# Reading a minibinder interface on PqqD

A lone tyrosine is the only aromatic residue in this site on PqqD, the bacterial peptide chaperone of pyrroloquinoline quinone biosynthesis. The rest of the site includes leucines and acidic side chains, mostly on helices. Every structure and binding verdict here is computed rather than measured.

Target: MPSIGEIRSPGASTDRMMSDLHLPRLGRGVRLKYDPVRQTQMLLRPEGALALNSSATVVLELCDGKRTVQEIIAELEAKYESTDIADDIRDLLASLAELGVVVYADR

Starting binder: MSKKELIIETNTLLQAYYALLSFRIQFSEQIKKKKNLDSPKKLEKKLKKEIDKYIKIFSKSPNEKIKKQGKKIKRSFKRLLKRLKKYIKKNQ

Structure prediction before any mutation:
Amino acid sequence: MPSIGEIRSPGASTDRMMSDLHLPRLGRGVRLKYDPVRQTQMLLRPEGALALNSSATVVLELCDGKRTVQEIIAELEAKYESTDIADDIRDLLASLAELGVVVYADR
Amino acid sequence: MSKKELIIETNTLLQAYYALLSFRIQFSEQIKKKKNLDSPKKLEKKLKKEIDKYIKIFSKSPNEKIKKQGKKIKRSFKRLLKRLKKYIKKNQ
């Protein structure tokens, strides 16, 4: 289903506006699971498992299909008291979507 | 390229993006002069090591999608390194 043209945020670049309105969620068969032996979160996919650092865990826990990319960025900027990480968050989420780790839910 | 090798390279790409995010956060903390941080020079050294590691892996991938994403993240890492070097020079 196309993420059609409901993306119309004022005051941001066109690229940021288009990506900022998506609602990322974990893709089919993708889960987060804590591994107590490794003491780390694992990203579980049908293809295999990947250990996550704390920053990746925080980002992926916010991918619940109910927060826009804009809302995820705002939460992380508040958490880290930073305005320098928005583009990195956008790039990460776009790459995760391209790889099928996250998908976009329509509202 | 085998399915197993693609999975491994995809996971490596995800790890590189996660590392990039972590370095961006650490650099933001340096700018805000938060306490209990590595020195900016130590952060620069770590960042150079990560750039060298990931560039080597992705440039040799037979998968064009992996190589394309690797080039994108290489530019992001190098841009961050340039900003950090400028920060160090300005604040020495």

The 92-residue binder lays its first helix across the site, with support from its third. Each mutant edits the baseline, meaning the best binder so far. Edited positions lie in the binder's first helix unless stated otherwise.

## 1. S22T

Ser22 only grazes target Asn53 and Ser55. Would S22T bind better or worse than the baseline?

Neither: predicted binding is about the same, so the baseline stands. Threonine hydrogen-bonds to Asn53, apparently to little benefit.

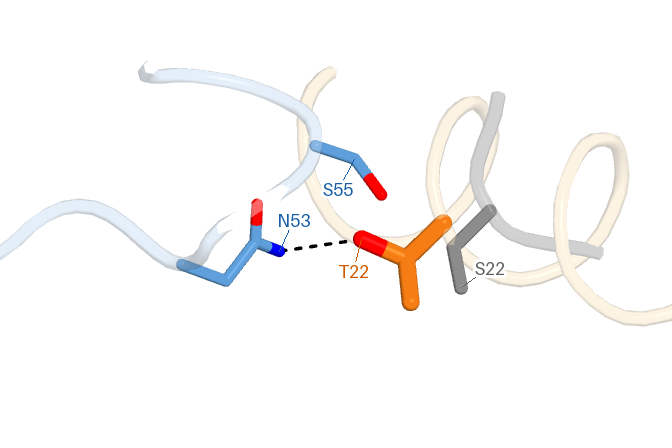
S22T beside target Asn53 and Ser55, with the old side chain gray, the new one orange and target residues blue. Throughout, dashed lines are the polar contacts of just the one model drawn; the text goes by what most predictions agree on, which may be fewer bonds.

## 2. Y17N

Tyr17 rests against target Asp91, Leu92 and Ser95, hydrogen-bonding to the serine. What is the verdict on Y17N?

Favorable: predicted binding is stronger, and this mutant becomes the baseline. Asparagine keeps the Ser95 bond with much less bulk, suggesting that a compact polar group suits this helix face better than a ring.

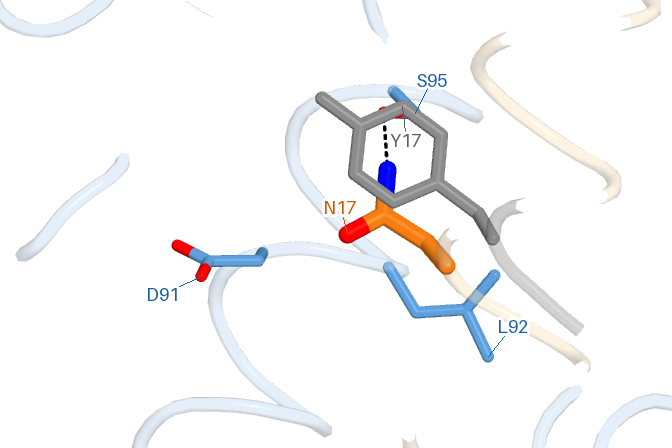
Y17N with target Asp91, Leu92 and Ser95.

## 3. L20R

Leu20 brushes target Asp88. Does L20R enhance binding?

No, it reduces predicted binding and is dropped. Arginine skims Asp88, Asp91 and Leu92 without forming a salt bridge. Nearby acids do not guarantee a useful charge pair, though the contacts leave the loss unexplained.

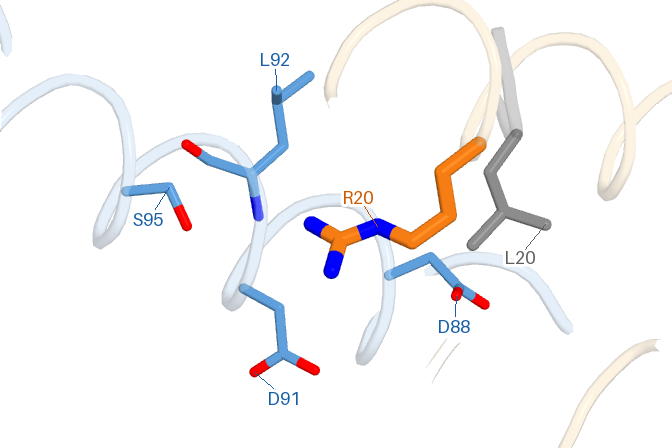
L20R with target Asp88, Asp91, Leu92 and Ser95.

## 4. N11R and L14F

Asn11 hydrogen-bonds to target Arg45 and touches Leu50, while Leu14 nestles against target Leu50, Leu96 and Leu99. After N11R and L14F, how well does the binder bind?

Far less well, the prediction says, so both are discarded. Phe14 meets the same leucines, but Arg11 brings positive charge close to Arg45. Repulsion is plausible, as is crowding by the ring; neither edit is isolated.

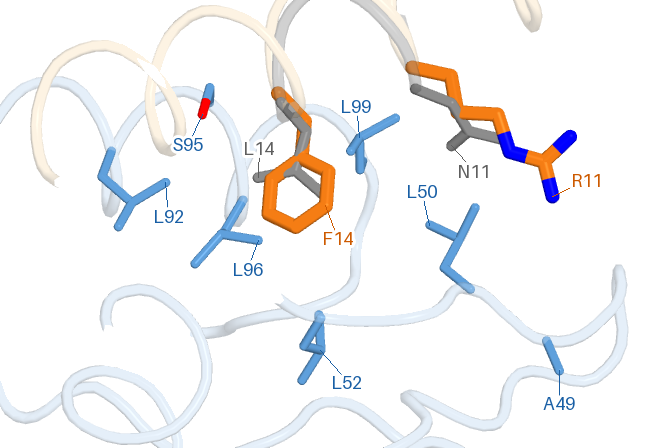
N11R and L14F with target Leu50, Leu96, Leu99 and neighbors.

## 5. L20Q

Leu20 still has only its light contact with target Asp88. Does L20Q make the binder less effective?

Yes, far less effective in the model, and leucine stays. Glutamine also just brushes Asp88, while binder Tyr18 loses its backbone hydrogen bond to target Asn53. Other contacts appear elsewhere, so the cause is unclear.

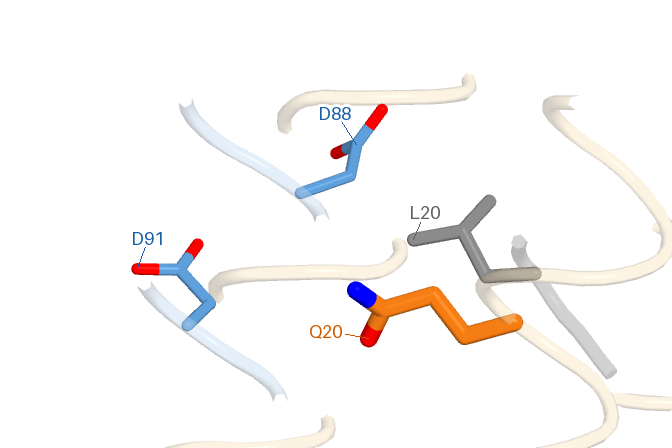
L20Q with target Asp88 and Asp91.

## 6. Y18Q

Tyr18 lies against target Leu52, Asn53 and Ala56, its backbone bonded to Asn53. Would Y18Q bind better or worse?

Far better, by prediction, making it the new baseline. Glutamine keeps those contacts and adds hydrogen bonds to the backbone of target Ala51 and Asn53. Binder Leu14 and Gln15 leave target Leu50, and Asn11 releases Arg45. Removing the bulky ring may let the helix settle more comfortably.

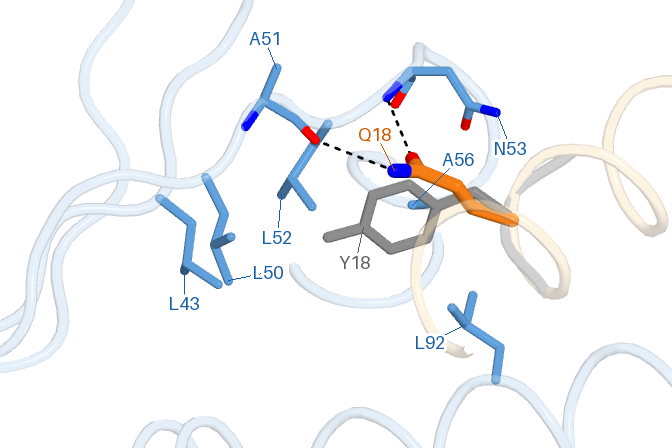
Y18Q with target Ala51, Leu52, Asn53, Ala56 and neighbors.

## 7. R24E and I25K

Arg24 forms a salt bridge with target Asp88 and touches Asp84 and Ile85; Ile25 leans on target Tyr80. What is the verdict on R24E with I25K?

Unfavorable: predicted binding is far weaker, and neither is kept. Lys25 still touches Tyr80, but Glu24 faces Asp88 with like charge. The binder shifts, and its Leu14 leaves target Ser95 and Leu96. Charge reversal is the likely culprit, although the lysine may contribute.

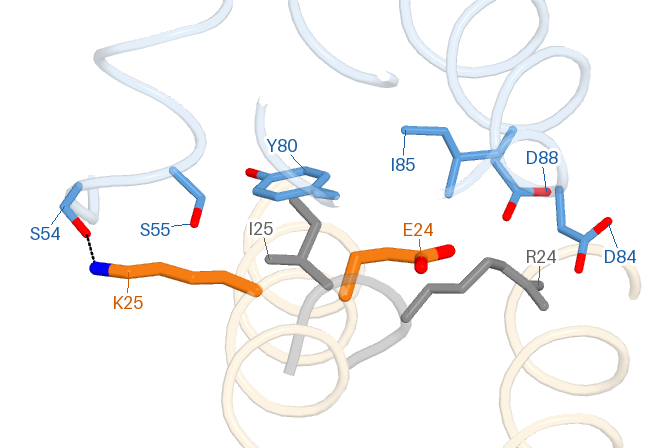
R24E and I25K with target Tyr80, Asp84, Ile85 and Asp88.

## 8. K32R

Lys32 touches target Glu81 and hydrogen-bonds to the backbone of Tyr80 and Glu81. Does K32R enhance binding?

No, predicted binding is essentially unaltered, and lysine stays. Arginine trades the Glu81 backbone bond for a salt bridge to that residue, perhaps an even exchange.

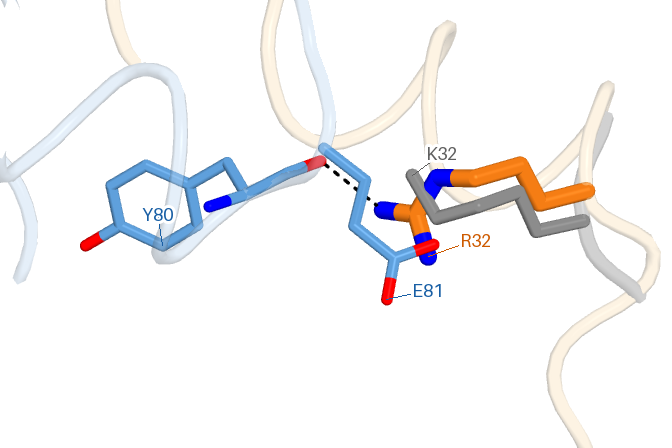
K32R with target Tyr80 and Glu81.

## 9. N11E and S28N

Asn11 now touches target Leu50, and Ser28 hydrogen-bonds to the backbone of target Tyr80. After N11E and S28N, how well does the binder bind?

Probably better than before, according to the model, and both edits enter the baseline. Glu11 forms a salt bridge with target Arg45 and meets Leu50 and Leu99. Asn28 hydrogen-bonds to target Ser82 and Asp84 in a polar loop. Either edit could account for the gain.

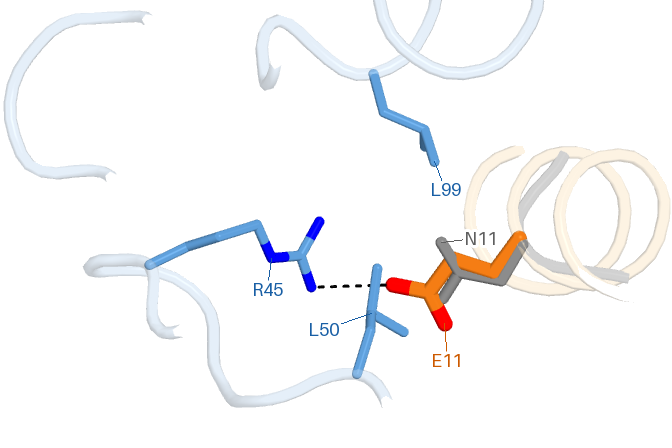
N11E with target Arg45, Leu50 and Leu99.

## 10. L21I

Leu21 sits among target Ser55, Ile85, Asp88 and Ile89. Does L21I make the binder less effective?

Yes, predicted binding weakens, so leucine remains. Isoleucine gains Leu92 but loses both target isoleucines. Branching close to the backbone probably shortens its reach into this hydrophobic patch.

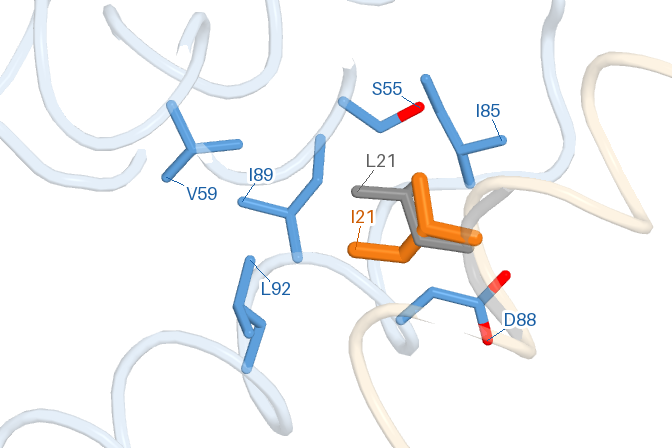
L21I with target Ser55, Ile85, Ile89, Leu92 and neighbors.

## 11. Q18S

Gln18 bonds to the backbone of target Ala51 and Asn53 and touches Leu52 and Ala56. Would Q18S bind better or worse?

Neither, in the prediction, and glutamine stays. Serine retains only the bond from its own backbone to Asn53. The earlier gain therefore seems to owe more to removing tyrosine than to glutamine's hydrogen bonds.

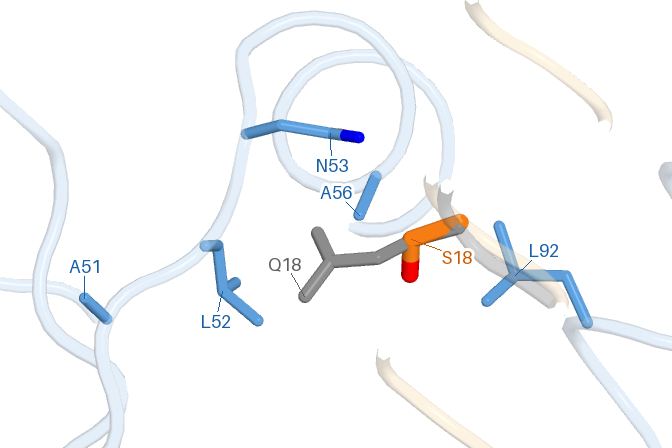
Q18S with target Ala51, Leu52, Asn53 and Ala56.

## 12. E11I

Glu11 pairs with target Arg45 and lies against Leu50 and Leu99. What is the verdict on E11I?

Indifferent: predicted binding shows no real change, and the baseline holds. Isoleucine loses the salt bridge but keeps both leucine contacts. The charge pair looks dispensable, or hydrophobic packing compensates for it.

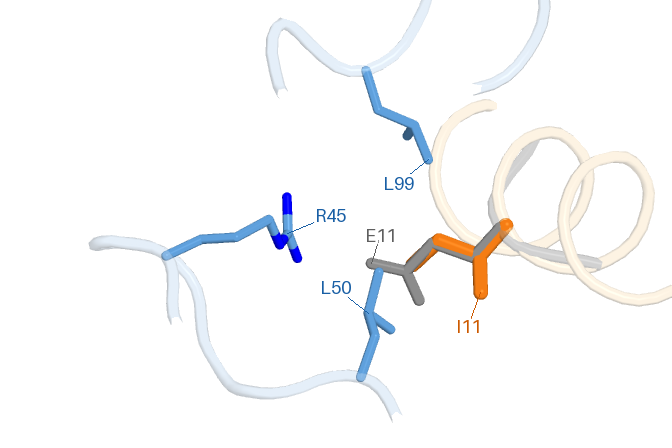
E11I with target Arg45, Leu50 and Leu99.

## 13. L14M and L21M

Leu14 contacts target Ser95, Leu96 and Leu99; Leu21 contacts target Ser55, Ile85, Asp88 and Ile89. Do L14M and L21M enhance binding?

No, modelled binding stays about level, and neither is adopted. Met14 additionally reaches Leu50 and Leu92, while Met21 exchanges Ile85 for Val59. Flexible hydrophobic chains seem tolerated, at least together.

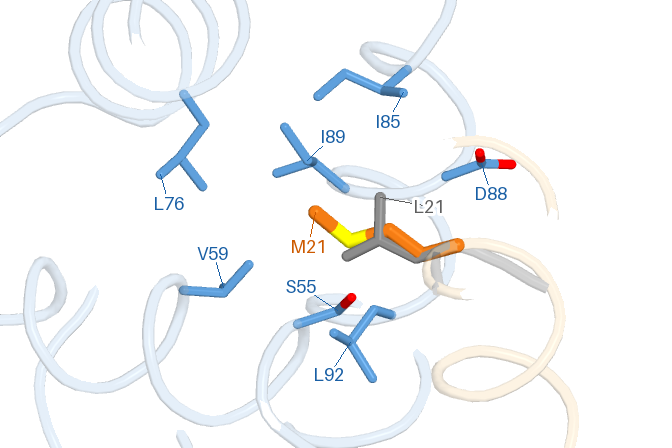
L21M with target Val59, Ile85, Ile89 and neighbors.

## 14. I7V

Ile7 makes no lasting target contact in this baseline. After I7V, how well does the binder bind?

Probably about as well as before, by prediction, so isoleucine stays. Valine also remains clear of the target, which likely makes the missing methyl group unimportant.

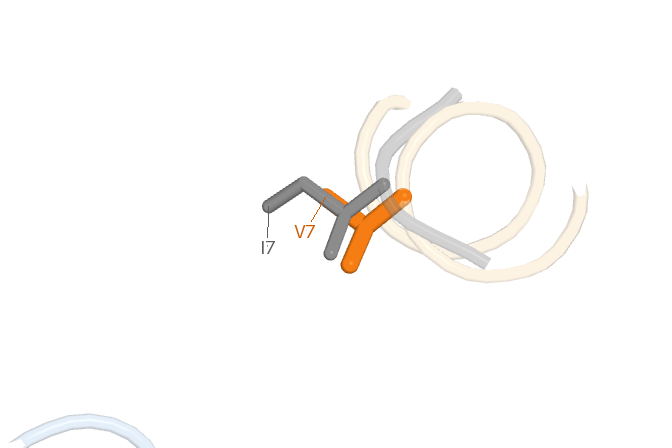
I7V, with no target residue close enough to draw.

## 15. L20I and K34V

Leu20 now rests against target Asp88, and Lys34, in a binder loop, forms a salt bridge with target Glu81. Do L20I and K34V make the binder less effective?

Yes, predicted binding is far weaker, and both are rejected. Ile20 only grazes Asp88, and Val34 loses hold of the target. The broken bridge may matter, but every replacement for Leu20 has accompanied a loss, so blame remains uncertain.

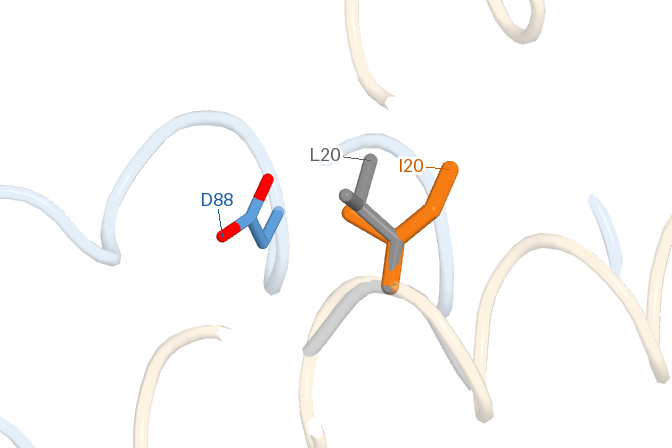
L20I with target Asp88.

## 16. N28Y and K32Y

Asn28 hydrogen-bonds to target Ser82 and Asp84, while Lys32 touches target Glu81. Would N28Y with K32Y bind better or worse?

Worse, the model predicts, so the baseline stands. Tyr28 lies against both partners but bonds only to Asp84, and Tyr32 makes no stable contact. Binder Lys34 also loses its Glu81 bridge. This acidic loop may suit rings poorly, though the edits cannot be separated.

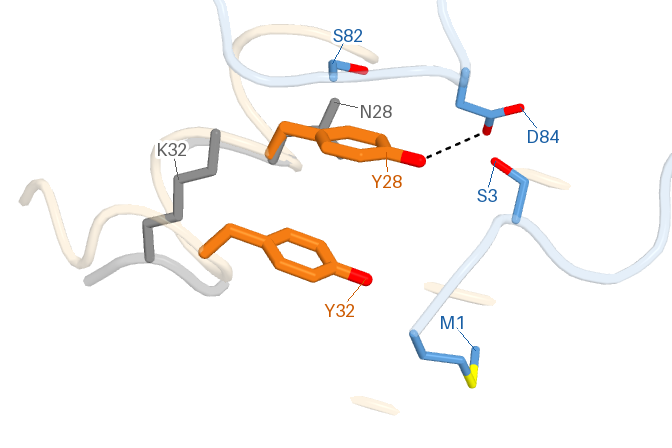
N28Y and K32Y with target Ser82 and Asp84, the old binder overlaid on the new pose.

## 17. T10H

Thr10 lies against target Glu98 and Leu99. What is the verdict on T10H?

Indifferent: predicted binding hardly changes, and threonine stays. Histidine touches the same residues, suggesting spare room near the end of this target helix.

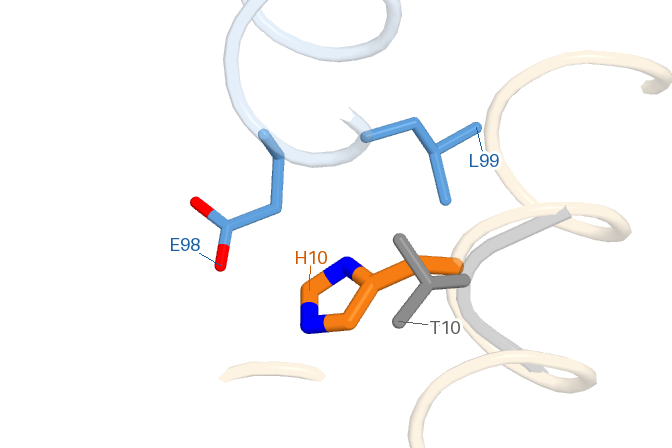
T10H with target Glu98 and Leu99.

## 18. R83K

Arg83, in the binder's third helix, forms a salt bridge with target Asp84. Does R83K enhance binding?

No, predicted binding is about the same, and arginine stays. Lysine makes no persistent target contact, so this bridge probably contributes little.

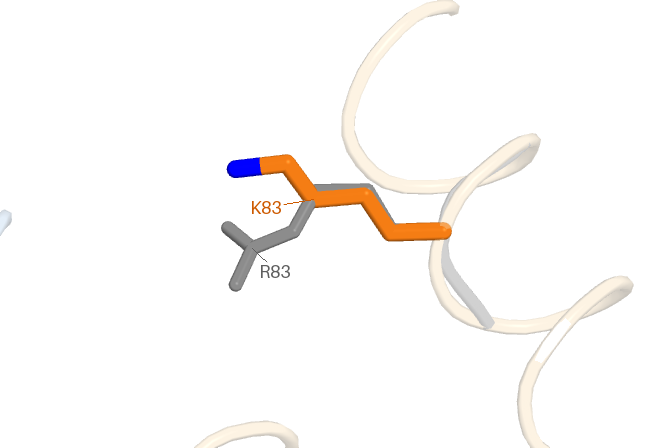
R83K, the old binder overlaid on the new pose, with no target residue close enough to draw.

## What PqqD wants from a binder

The best design carries N11E, Y17N, Y18Q and S28N. Its interface is confidently modelled, and it is predicted to bind far better than the start.

Final binder: MSKKELIIETETLLQANQALLSFRIQFNEQIKKKKNLDSPKKLEKKLKKEIDKYIKIFSKSPNEKIKKQGKKIKRSFKRLLKRLKKYIKKNQ

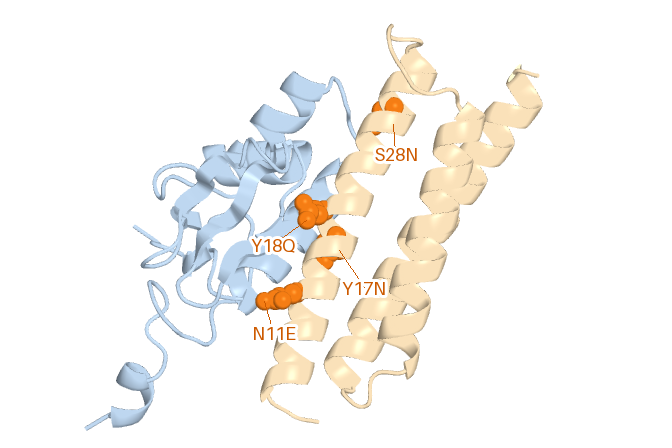
The final complex, with the target pale blue, the binder pale orange and side chains changed from the start as orange spheres.

The predictions favor a helix with hydrophobic side chains at binder positions 14 and 21, facing target Leu96 and Leu99 and target Ile85 and Ile89, respectively. Leucine serves at both, and paired methionines are tolerated. Smaller polar residues outperform tyrosine at positions 17 and 18: asparagine beside target Ser95, and glutamine or serine beside target Asn53.

Along the acidic stretch, the favored binder keeps Arg24 opposite target Asp88, Ile25 against Tyr80, Asn28 at Ser82 and Asp84, and Lys34 near Glu81, although these were tested only in paired edits. Binder position 11 accepts glutamate or isoleucine, and Leu20 is best retained, for reasons the contacts do not reveal.

The predictions discourage isoleucine at binder position 21 and, less certainly, like charges facing target Arg45 or Asp88 and tyrosines at the acidic loop. An added hydrogen bond or salt bridge does not by itself ensure better predicted binding.